The target is a protein designated Toxin.

Target sequence: MKITFAYDKKAQKPHYLVRHRGVDKREFEEVFSGAMVVIGQRGSVLKAVGRTFRGRFLTVVFIRRGGDQYHVVTAWPSKRKQILLWHREMKRR

Starting antibody Fv, with the heavy and light chains each numbered sequentially: VH: EVQLVQSGAEVKKPGESLKISCKGSGYTFTNKAIGWVRQMPGKGLEWMGMILLSSGNTRYSPSFQGQVTISADKSITTAYLQWSSLKASDTAMYYCARLPFNINYKDPYPWGQGTLVTVSS VL: DIVMTQTPLSSPVTLGQPASISCRSSQSLELLGLYVFLSWLQQRPGQPPRLLIYKASDRASGVPDRFSGSGAGTDFTLKISRVEAEDVGVYYCMQSLQLPLTFGGGTKVEIK

The two are predicted to dock like this:
């Protein structure tokens, strides 16, 4: 699994850190290793919800570049509505 | 056939080191978490921790943090559990397993056959 | 930590009769009332555990339909409708809502 991150030039760090300081880089590995629910798509860019090993939900905006390669545009801790969409889909599956 | 195959039984003395292995086959485990579970003689199951094979990302139970080291060699699809200094109280059966944490309905959740570790003077 | 409590500790059963195993968690295993983070494992004598039930009620692949799971919130039940000789062993509930993953103490099913 290879994960790359879009970079914020003004802040000189990945975009997801500009938005939310509390997201650990390892949490992306956990989310991409499990079940994700796509809640939006615009061209090749996907917006999806996944659950970390510690039970935290992340909403991730990313591009899948084939196989196990992911480019993360941004991410944040999921809102209640987004978590609900994940649970509804997992129940239905 | 999807399998987790563990290294053989070990007989050790207190203070010795040990590293046991868990090799996955018949499925792509590289993006999957493998857990370690202890079963003391005549007792129930205890989750020790888990590792994501592709990255070495590890999570430990607080009861086992600092007591063992969980590691992986992704090139051979193998997880490891190791002790730097065994105690008699480490005598137990040790299982590796893919536990149903974030369930995908089509995924297998195999258990290894177990590795018996006996630590006695 | 989520504490998982199983009853009974031992369930001697006449062959062909039903068995019922209870599991209670110290907090709800339902996130938003929808997905249930409760699994059941079977450990036959001398064997590793195997996954039997996930999502409280869904049978894992290859598990006979005489095994059924039910429950919600903090209270869960595993039933074996007609116990067969191969069903002898110890059954564990497990929660996967949060780390550390925790197991019930186990219930031994045996033929009397």
């Amino acid at each position: 699994m290879k994960i790359t991150f879009a970079y914020d030039k003004k802040a000189q760090k990945p975009h997801y850190l500009v938005r939310h300081r509390g997201v650990d880089k390892r949490e992306f590995e956990e989310v991409f290793s499990g079940a994700m629910v796509v809640i939006g798509q615009r061209g090749s860019v996907l917006k999806a919800v996944g659950r970390t090993f510690r039970g935290r939900f992340l909403t991730v905006v990313f591009i899948r570049r084939g196989g196990d390669q992911y480019h993360v545009v941004t991410a944040w801790p999921s809102k209640r509505k987004q978590i609900l969409l994940w649970h509804r889909e997992m129940k239905r599956r | 056939e999807v399998q987790l195959v563990q290294s053989g039984a070990e007989v050790k003395k207190p203070g010795e080191s040990l590293k046991i292995s868990c090799k996955g086959s018949g499925y792509t485990f590289t993006n999957k978490a493998i857990g370690w579970v202890r079963q003391m003689p005549g007792k129930g199951l205890e989750w020790m921790g888990m590792i994501l094979l592709s990255s070495g990302n590890t999570r430990y139970s607080p009861s086992f943090q600092g007591q063992v080291t969980i590691s992986a060699d992704k090139s051979i699809t193998t997880a490891y559990l190791q002790w730097s200094s065994l105690k008699a109280s480490d005598t137990a059966m040790y299982y590796c397993a893919r536990l149903p944490f974030n369930i995908n309905y089509k995924d297998p959740y195999p258990w290894g056959q177990g590795t018996l570790v006996t630590v006695s003077s | 930590d989520i504490v998982m409590t199983q009853t009974p500790l031992s369930s001697p059963v006449t062959l062909g009769q039903p068995a019922s195993i209870s599991c209670r968690s110290s907090q709800s295993l339902e996130l938003l009332g929808l997905y249930v983070f409760l699994s059941w494992l079977q450990q036959r004598p001398g064997q590793p555990p195997r996954l039997l039930i996930y999502k409280a009620s869904d049978r894992a692949s290859g598990v006979p339909d005489r095994f059924s799971g039910s429950g919600a919130g903090t209270d869960f039940t595993l039933k074996i409708s007609r116990v067969e000789a191969e069903d002898v062993g110890v059954y564990y509930c497990m929660q996967s809502l949060q780390l550390p993953l925790t197991f019930g103490g186990g219930t031994k099913v045996e033929i009397k």

The structures and their effects on binding are all computational predictions, and none has been measured.

The first round, heavy Ser54→Ile in CDR-H2, gives a poorer predicted binder than the starting design, which remains the incumbent. The serine rests against target Met1. A bulkier, branched side chain may fit badly there, but the variant cannot be placed with confidence, so its contacts are unknown.

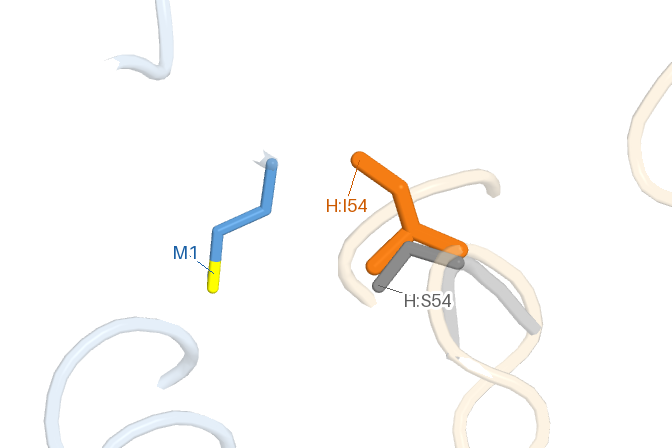
Heavy Ser54→Ile beside target Met1, with the old side chain in gray, the new one in orange and target residues in blue. Throughout, dashed lines are the polar contacts of just the one model drawn; the text follows the consensus of the predictions, so the two can differ.

With heavy Asn57→Glu, also in CDR-H2, the modelled interaction gets much weaker, and the mutation is dropped. The asparagine lies against target Arg26 and hydrogen bonds to its backbone and to target Glu30. No reliable pose emerges for the variant. Glutamate lacks the amide donor and would bring negative charge toward target Glu29 and Glu30, a plausible source of the penalty.

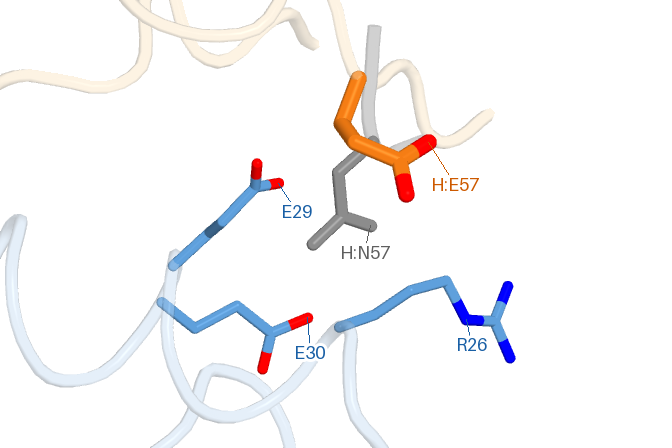
Heavy Asn57→Glu with target Arg26, Glu29 and Glu30.

Light Leu31→Val + light Lys55→Leu is computed to be unfavorable and is not kept. In the incumbent, Leu31 of CDR-L1 contacts target Phe57 and His87, while Lys55 of CDR-L2 hydrogen bonds to the backbone of target Met90 and Arg93. Valine has less reach, and a leucine side chain cannot donate hydrogen bonds. Either could matter, but the new pose is uncertain and the effects cannot be separated.

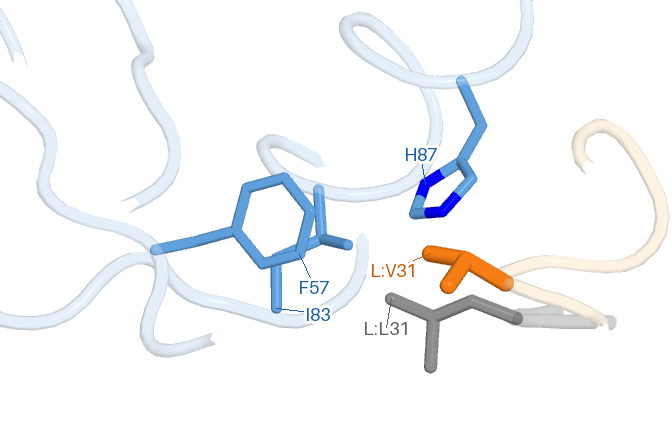
Light Leu31→Val, superimposed on the earlier design's pose, with target Phe57, Ile83 and His87.

Light Phe37→Leu in CDR-L1 makes a poorer predicted binder, so the incumbent stands. The phenylalanine sits against Arg51, on a target strand. An aromatic face can engage a guanidinium group in a way leucine cannot, although without a trustworthy model of the variant this explanation is tentative.

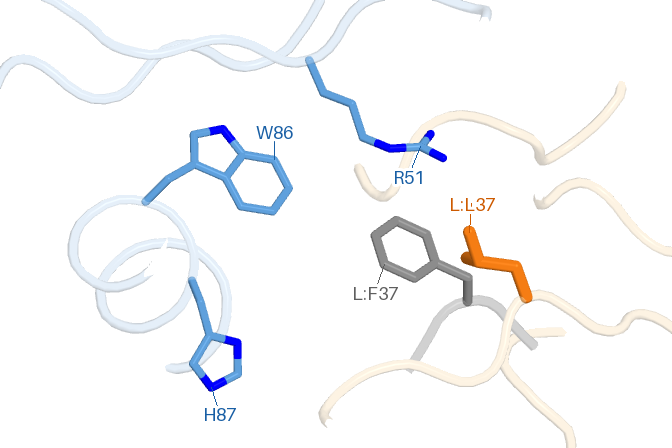
Light Phe37→Leu near target Arg51, Trp86 and His87.

Heavy Tyr105→Pro in CDR-H3 is computed to be favorable, and the variant becomes the incumbent. Both side chains contact target Arg93, and the gains appear on the light chain: Leu34 meets target Arg88, Tyr35 meets target Trp86, and Lys55 adds a hydrogen bond to the backbone of target Lys91. Proline may restrain the loop, or remove enough bulk to let the light chain settle against this helix.

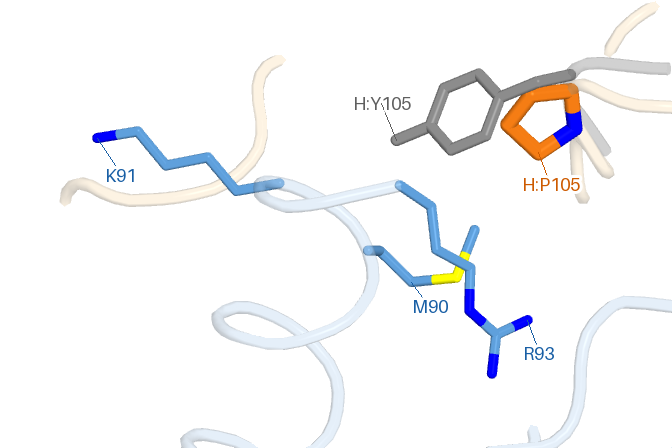
Heavy Tyr105→Pro with target Met90, Lys91 and Arg93.

Light Leu31→Glu strengthens the modelled interaction and is carried forward. In the incumbent, the leucine simply leans on target His87. Glutamate keeps that contact, hydrogen bonds to the histidine and forms a salt bridge with target Arg51. This polar pairing apparently outweighs losses on the heavy chain, where Ala33 draws away from target Phe53, Phe101 leaves target Arg51, and Asn57 gives up its hydrogen bond to target Glu30.

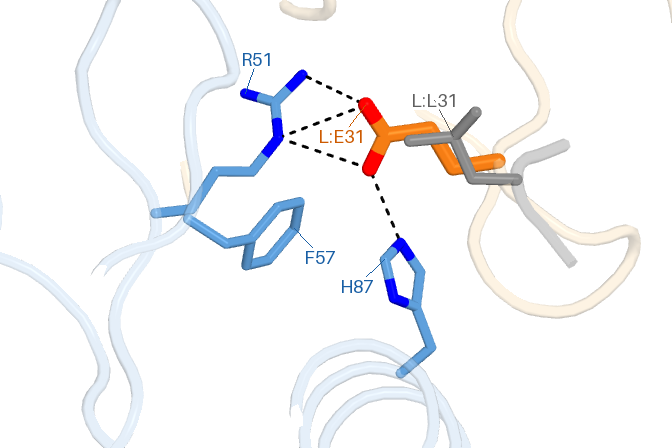
Light Leu31→Glu with target Arg51, Phe57 and His87.

Heavy Asn31→Ser in CDR-H1 leaves predicted binding essentially unchanged, and asparagine is retained. Either residue rests on target Met1, suggesting that these small polar side chains serve about equally well here.

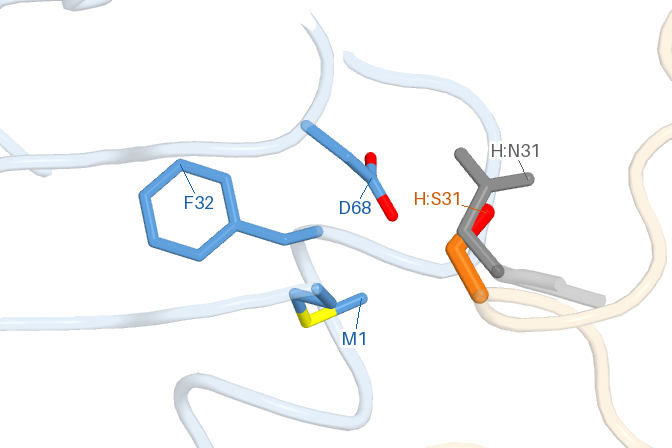
Heavy Asn31→Ser near target Met1, Phe32 and Asp68.

The next round, heavy Phe101→Lys in CDR-H3, yields a poorer predicted binder and is set aside. Lysine preserves the contact with target Phe53 and adds a hydrogen bond to its backbone, while heavy Ala33 regains its contact with the same residue. However, the new positive charge lies close to target Arg51. Repulsion, together with the loss of an aromatic partner for Phe53, probably costs more than the added contacts return.

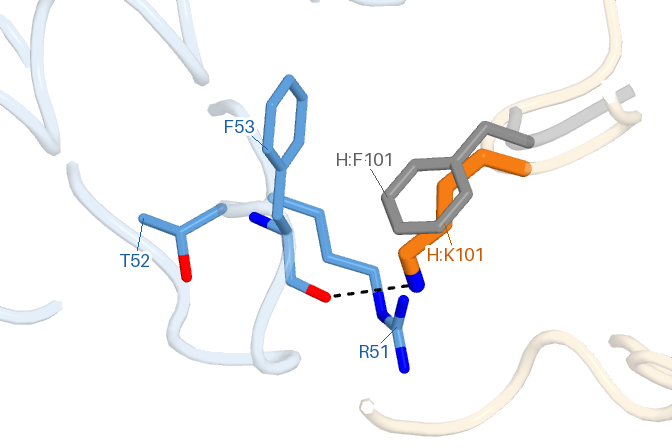
Heavy Phe101→Lys with target Arg51, Thr52 and Phe53.

Heavy Ala33→Phe in CDR-H1 produces a better predicted binder, which takes over as incumbent. Alanine only grazes target Phe53, whereas the ring reaches target Glu30, Ser33 and Phe53, seemingly filling unused space. Nearby, heavy Asn57 comes against target Glu29, and heavy Arg59 gains packing with target Glu30 and a hydrogen bond to the backbone of target Arg26. Heavy Leu52 loses its contact with target Phe53.

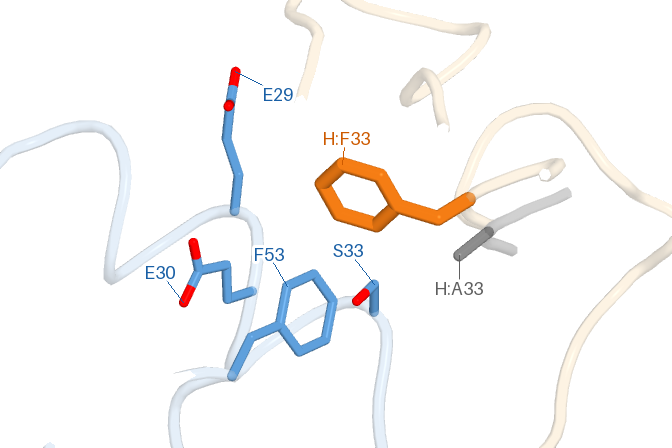
Heavy Ala33→Phe among target Glu29, Glu30, Ser33 and Phe53.

Under heavy Asn31→Phe + heavy Ser55→His, the modelled interaction gets weaker, and neither mutation is adopted. Asn31 by now touches target Met1 and Asp68, hydrogen bonding to the latter; phenylalanine instead lies against target Met1 and Ile3. In CDR-H2, Ser55 hydrogen bonds to target Glu29, while histidine scarcely reaches that residue or Met1. Heavy Ser54 also loses its hold on target Met1, and heavy Arg59 its bond to the backbone of target Arg26. The added bulk seems to disrupt a polar network, though neither mutation can be blamed alone.

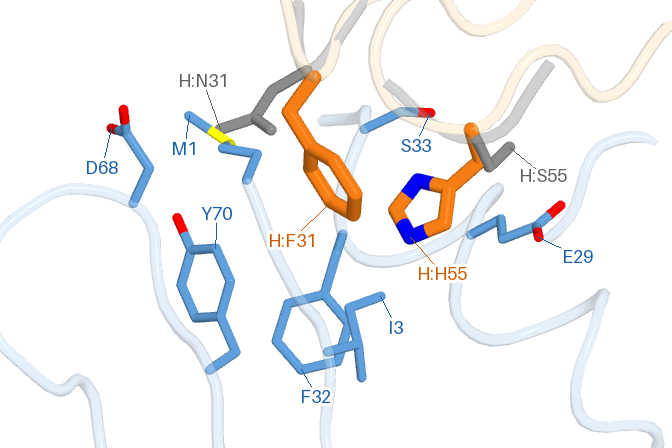
Heavy Asn31→Phe + heavy Ser55→His with target Met1, Ile3, Glu29, Phe32, Ser33, Asp68 and Tyr70.

Heavy Lys32→Tyr + light Lys55→Glu is computed to be strongly unfavorable, leaving the incumbent in place. Heavy position 32, in CDR-H1, only brushes target Ser33 with either side chain. Light Lys55, by contrast, hydrogen bonds to the backbone of target Met90, Lys91 and Arg93, and glutamate retains only marginal contact. A main-chain hydrogen bond between light Leu99 and target Phe53 also disappears. Carbonyls at the end of a helix should suit an ammonium group better than a carboxylate, which makes the light mutation the likelier cause, although it is not tested alone.

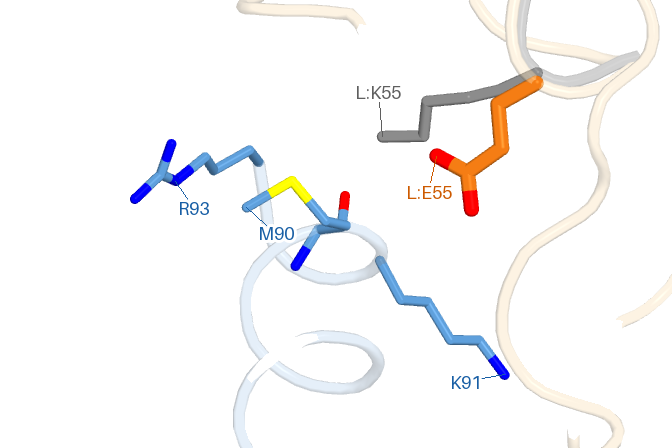
Light Lys55→Glu with target Met90, Lys91 and Arg93.

Heavy Arg59→Leu + heavy Ile103→Thr gives a better predicted binder, and both mutations are kept. Arg59 in CDR-H2 forms salt bridges with target Glu29 and Glu30 and bonds to the backbone of target Arg26, but also sits near that arginine's positive charge. Leucine trades all this for nonpolar contact with target Phe53. In CDR-H3, Ile103 has no consistent partner, and threonine only skims target Ser33, Gly34, Ala35 and Met90.

The neighboring heavy Asn102 leaves target Trp86, gains a main-chain hydrogen bond with target Ala35, and both packs against and hydrogen bonds to target Arg51. Heavy Phe33 and Asn57 lose packing with target Glu30 and Glu29, respectively. The benefit could come from relieved repulsion, better coverage of Phe53 or the reseated CDR-H3, and it cannot be assigned to either mutation.

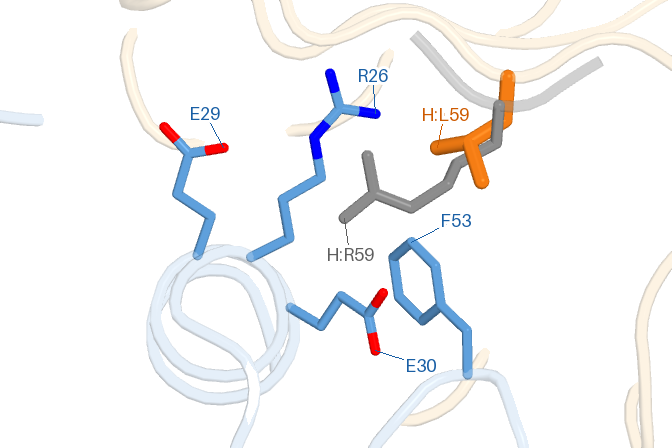
Heavy Arg59→Leu with target Arg26, Glu29, Glu30 and Phe53.

Light Glu31→Leu, a return to the starting residue, greatly weakens the modelled interaction, so glutamate stays. Leucine still touches target His87 but offers neither the hydrogen bond to it nor the salt bridge to target Arg51. As in the forward mutation, polar pairing appears to be worth more here than packing alone.

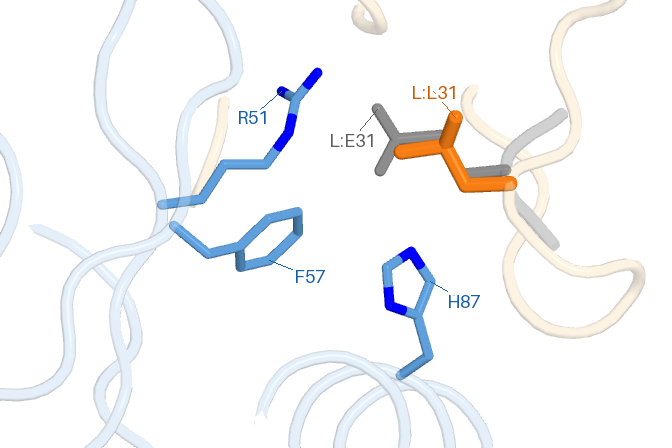
Light Glu31→Leu beside target Arg51, Phe57 and His87.

Light Glu31→Asp + light Tyr35→Leu, both in CDR-L1, is computed to be roughly neutral and does not displace the incumbent. The shorter acid keeps its packing and hydrogen bond with target His87 but loses the salt bridge to target Arg51. Where tyrosine contacts target Met90, leucine nestles against target Trp86, His87, Met90 and Lys91. A gain at one position may offset a loss at the other, or both effects may be small.

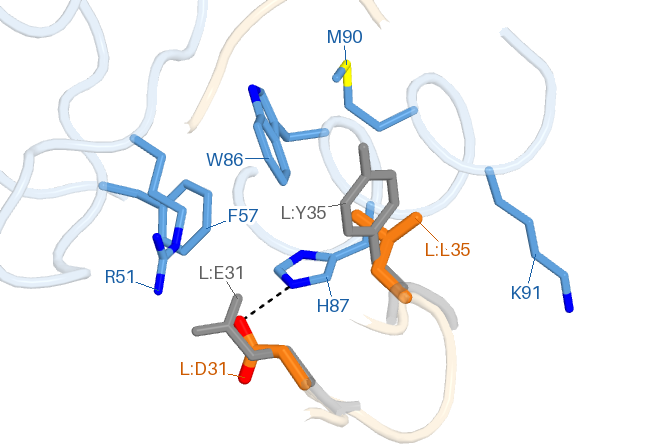
Light Glu31→Asp + light Tyr35→Leu with target Arg51, Phe57, Trp86, His87, Met90 and Lys91.

Light Leu97→Trp in CDR-L3 makes a far poorer predicted binder and is discarded. Both residues hydrogen bond to target Arg51 through their backbone, so the local contact does not explain the result. Elsewhere, heavy Asn102 loses its main-chain bond with target Ala35, along with packing and a hydrogen bond to target Arg51. New contacts of heavy Phe33, heavy Asn57 and light Leu34 with target Glu30, Arg26 and Lys91, respectively, evidently do not compensate. The large indole may disturb the seating of CDR-H3 indirectly.

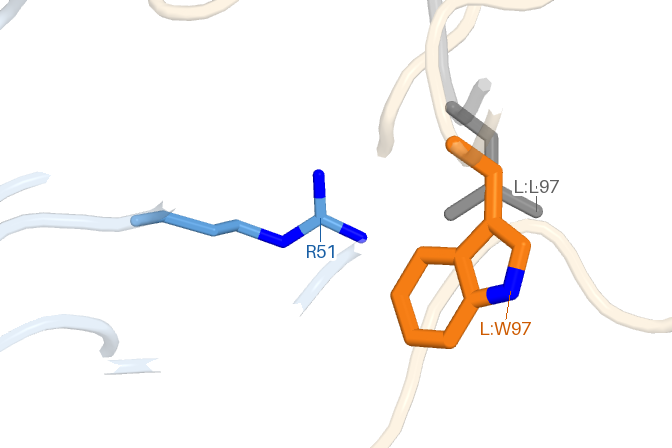
Light Leu97→Trp with target Arg51.

The best design overall carries heavy Ala33→Phe + heavy Arg59→Leu + heavy Ile103→Thr + heavy Tyr105→Pro + light Leu31→Glu. It is a far better predicted binder than the starting Fv, and its interface is modelled with confidence.

Final sequence: VH: EVQLVQSGAEVKKPGESLKISCKGSGYTFTNKFIGWVRQMPGKGLEWMGMILLSSGNTLYSPSFQGQVTISADKSITTAYLQWSSLKASDTAMYYCARLPFNTNPKDPYPWGQGTLVTVSS VL: DIVMTQTPLSSPVTLGQPASISCRSSQSLEELGLYVFLSWLQQRPGQPPRLLIYKASDRASGVPDRFSGSGAGTDFTLKISRVEAEDVGVYYCMQSLQLPLTFGGGTKVEIK

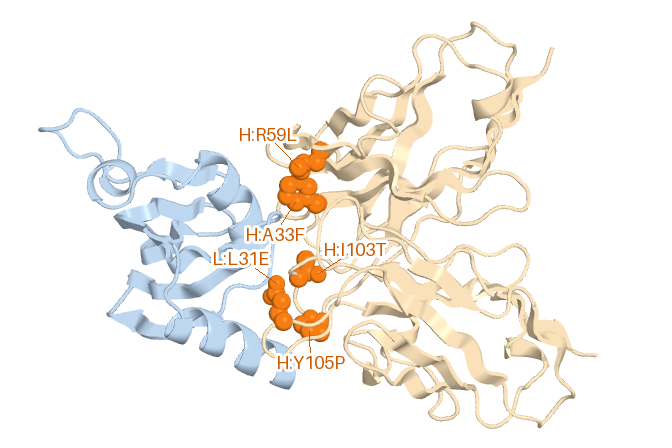
The whole final complex, with the target in pale blue, the binder in pale orange and side chains that differ from the start as orange spheres.

The predictions favor a binder organized around target Arg51 and Phe53. Arg51 is best served by glutamate at light 31, which also bonds to target His87, supported by an aromatic ring at light 37, heavy Asn102 and the backbone of light Leu97. Phe53 suits a nonpolar surround of phenylalanines at heavy 33 and 101, joined by heavy Met50, heavy Leu59 and light Leu99. Near target Met90 to Arg93, the models favor proline at heavy 105 and appear to prefer a donor such as lysine at light 55. Along target Met1 and Glu29, they favor small, neutral polar residues at heavy 31, 54, 55 and 57. They argue against an acid at heavy 57, a positive charge at heavy 101, leucine at light 31 or 37 and tryptophan at light 97, and, less certainly, against added bulk beside target Met1 or the loss of light Lys55.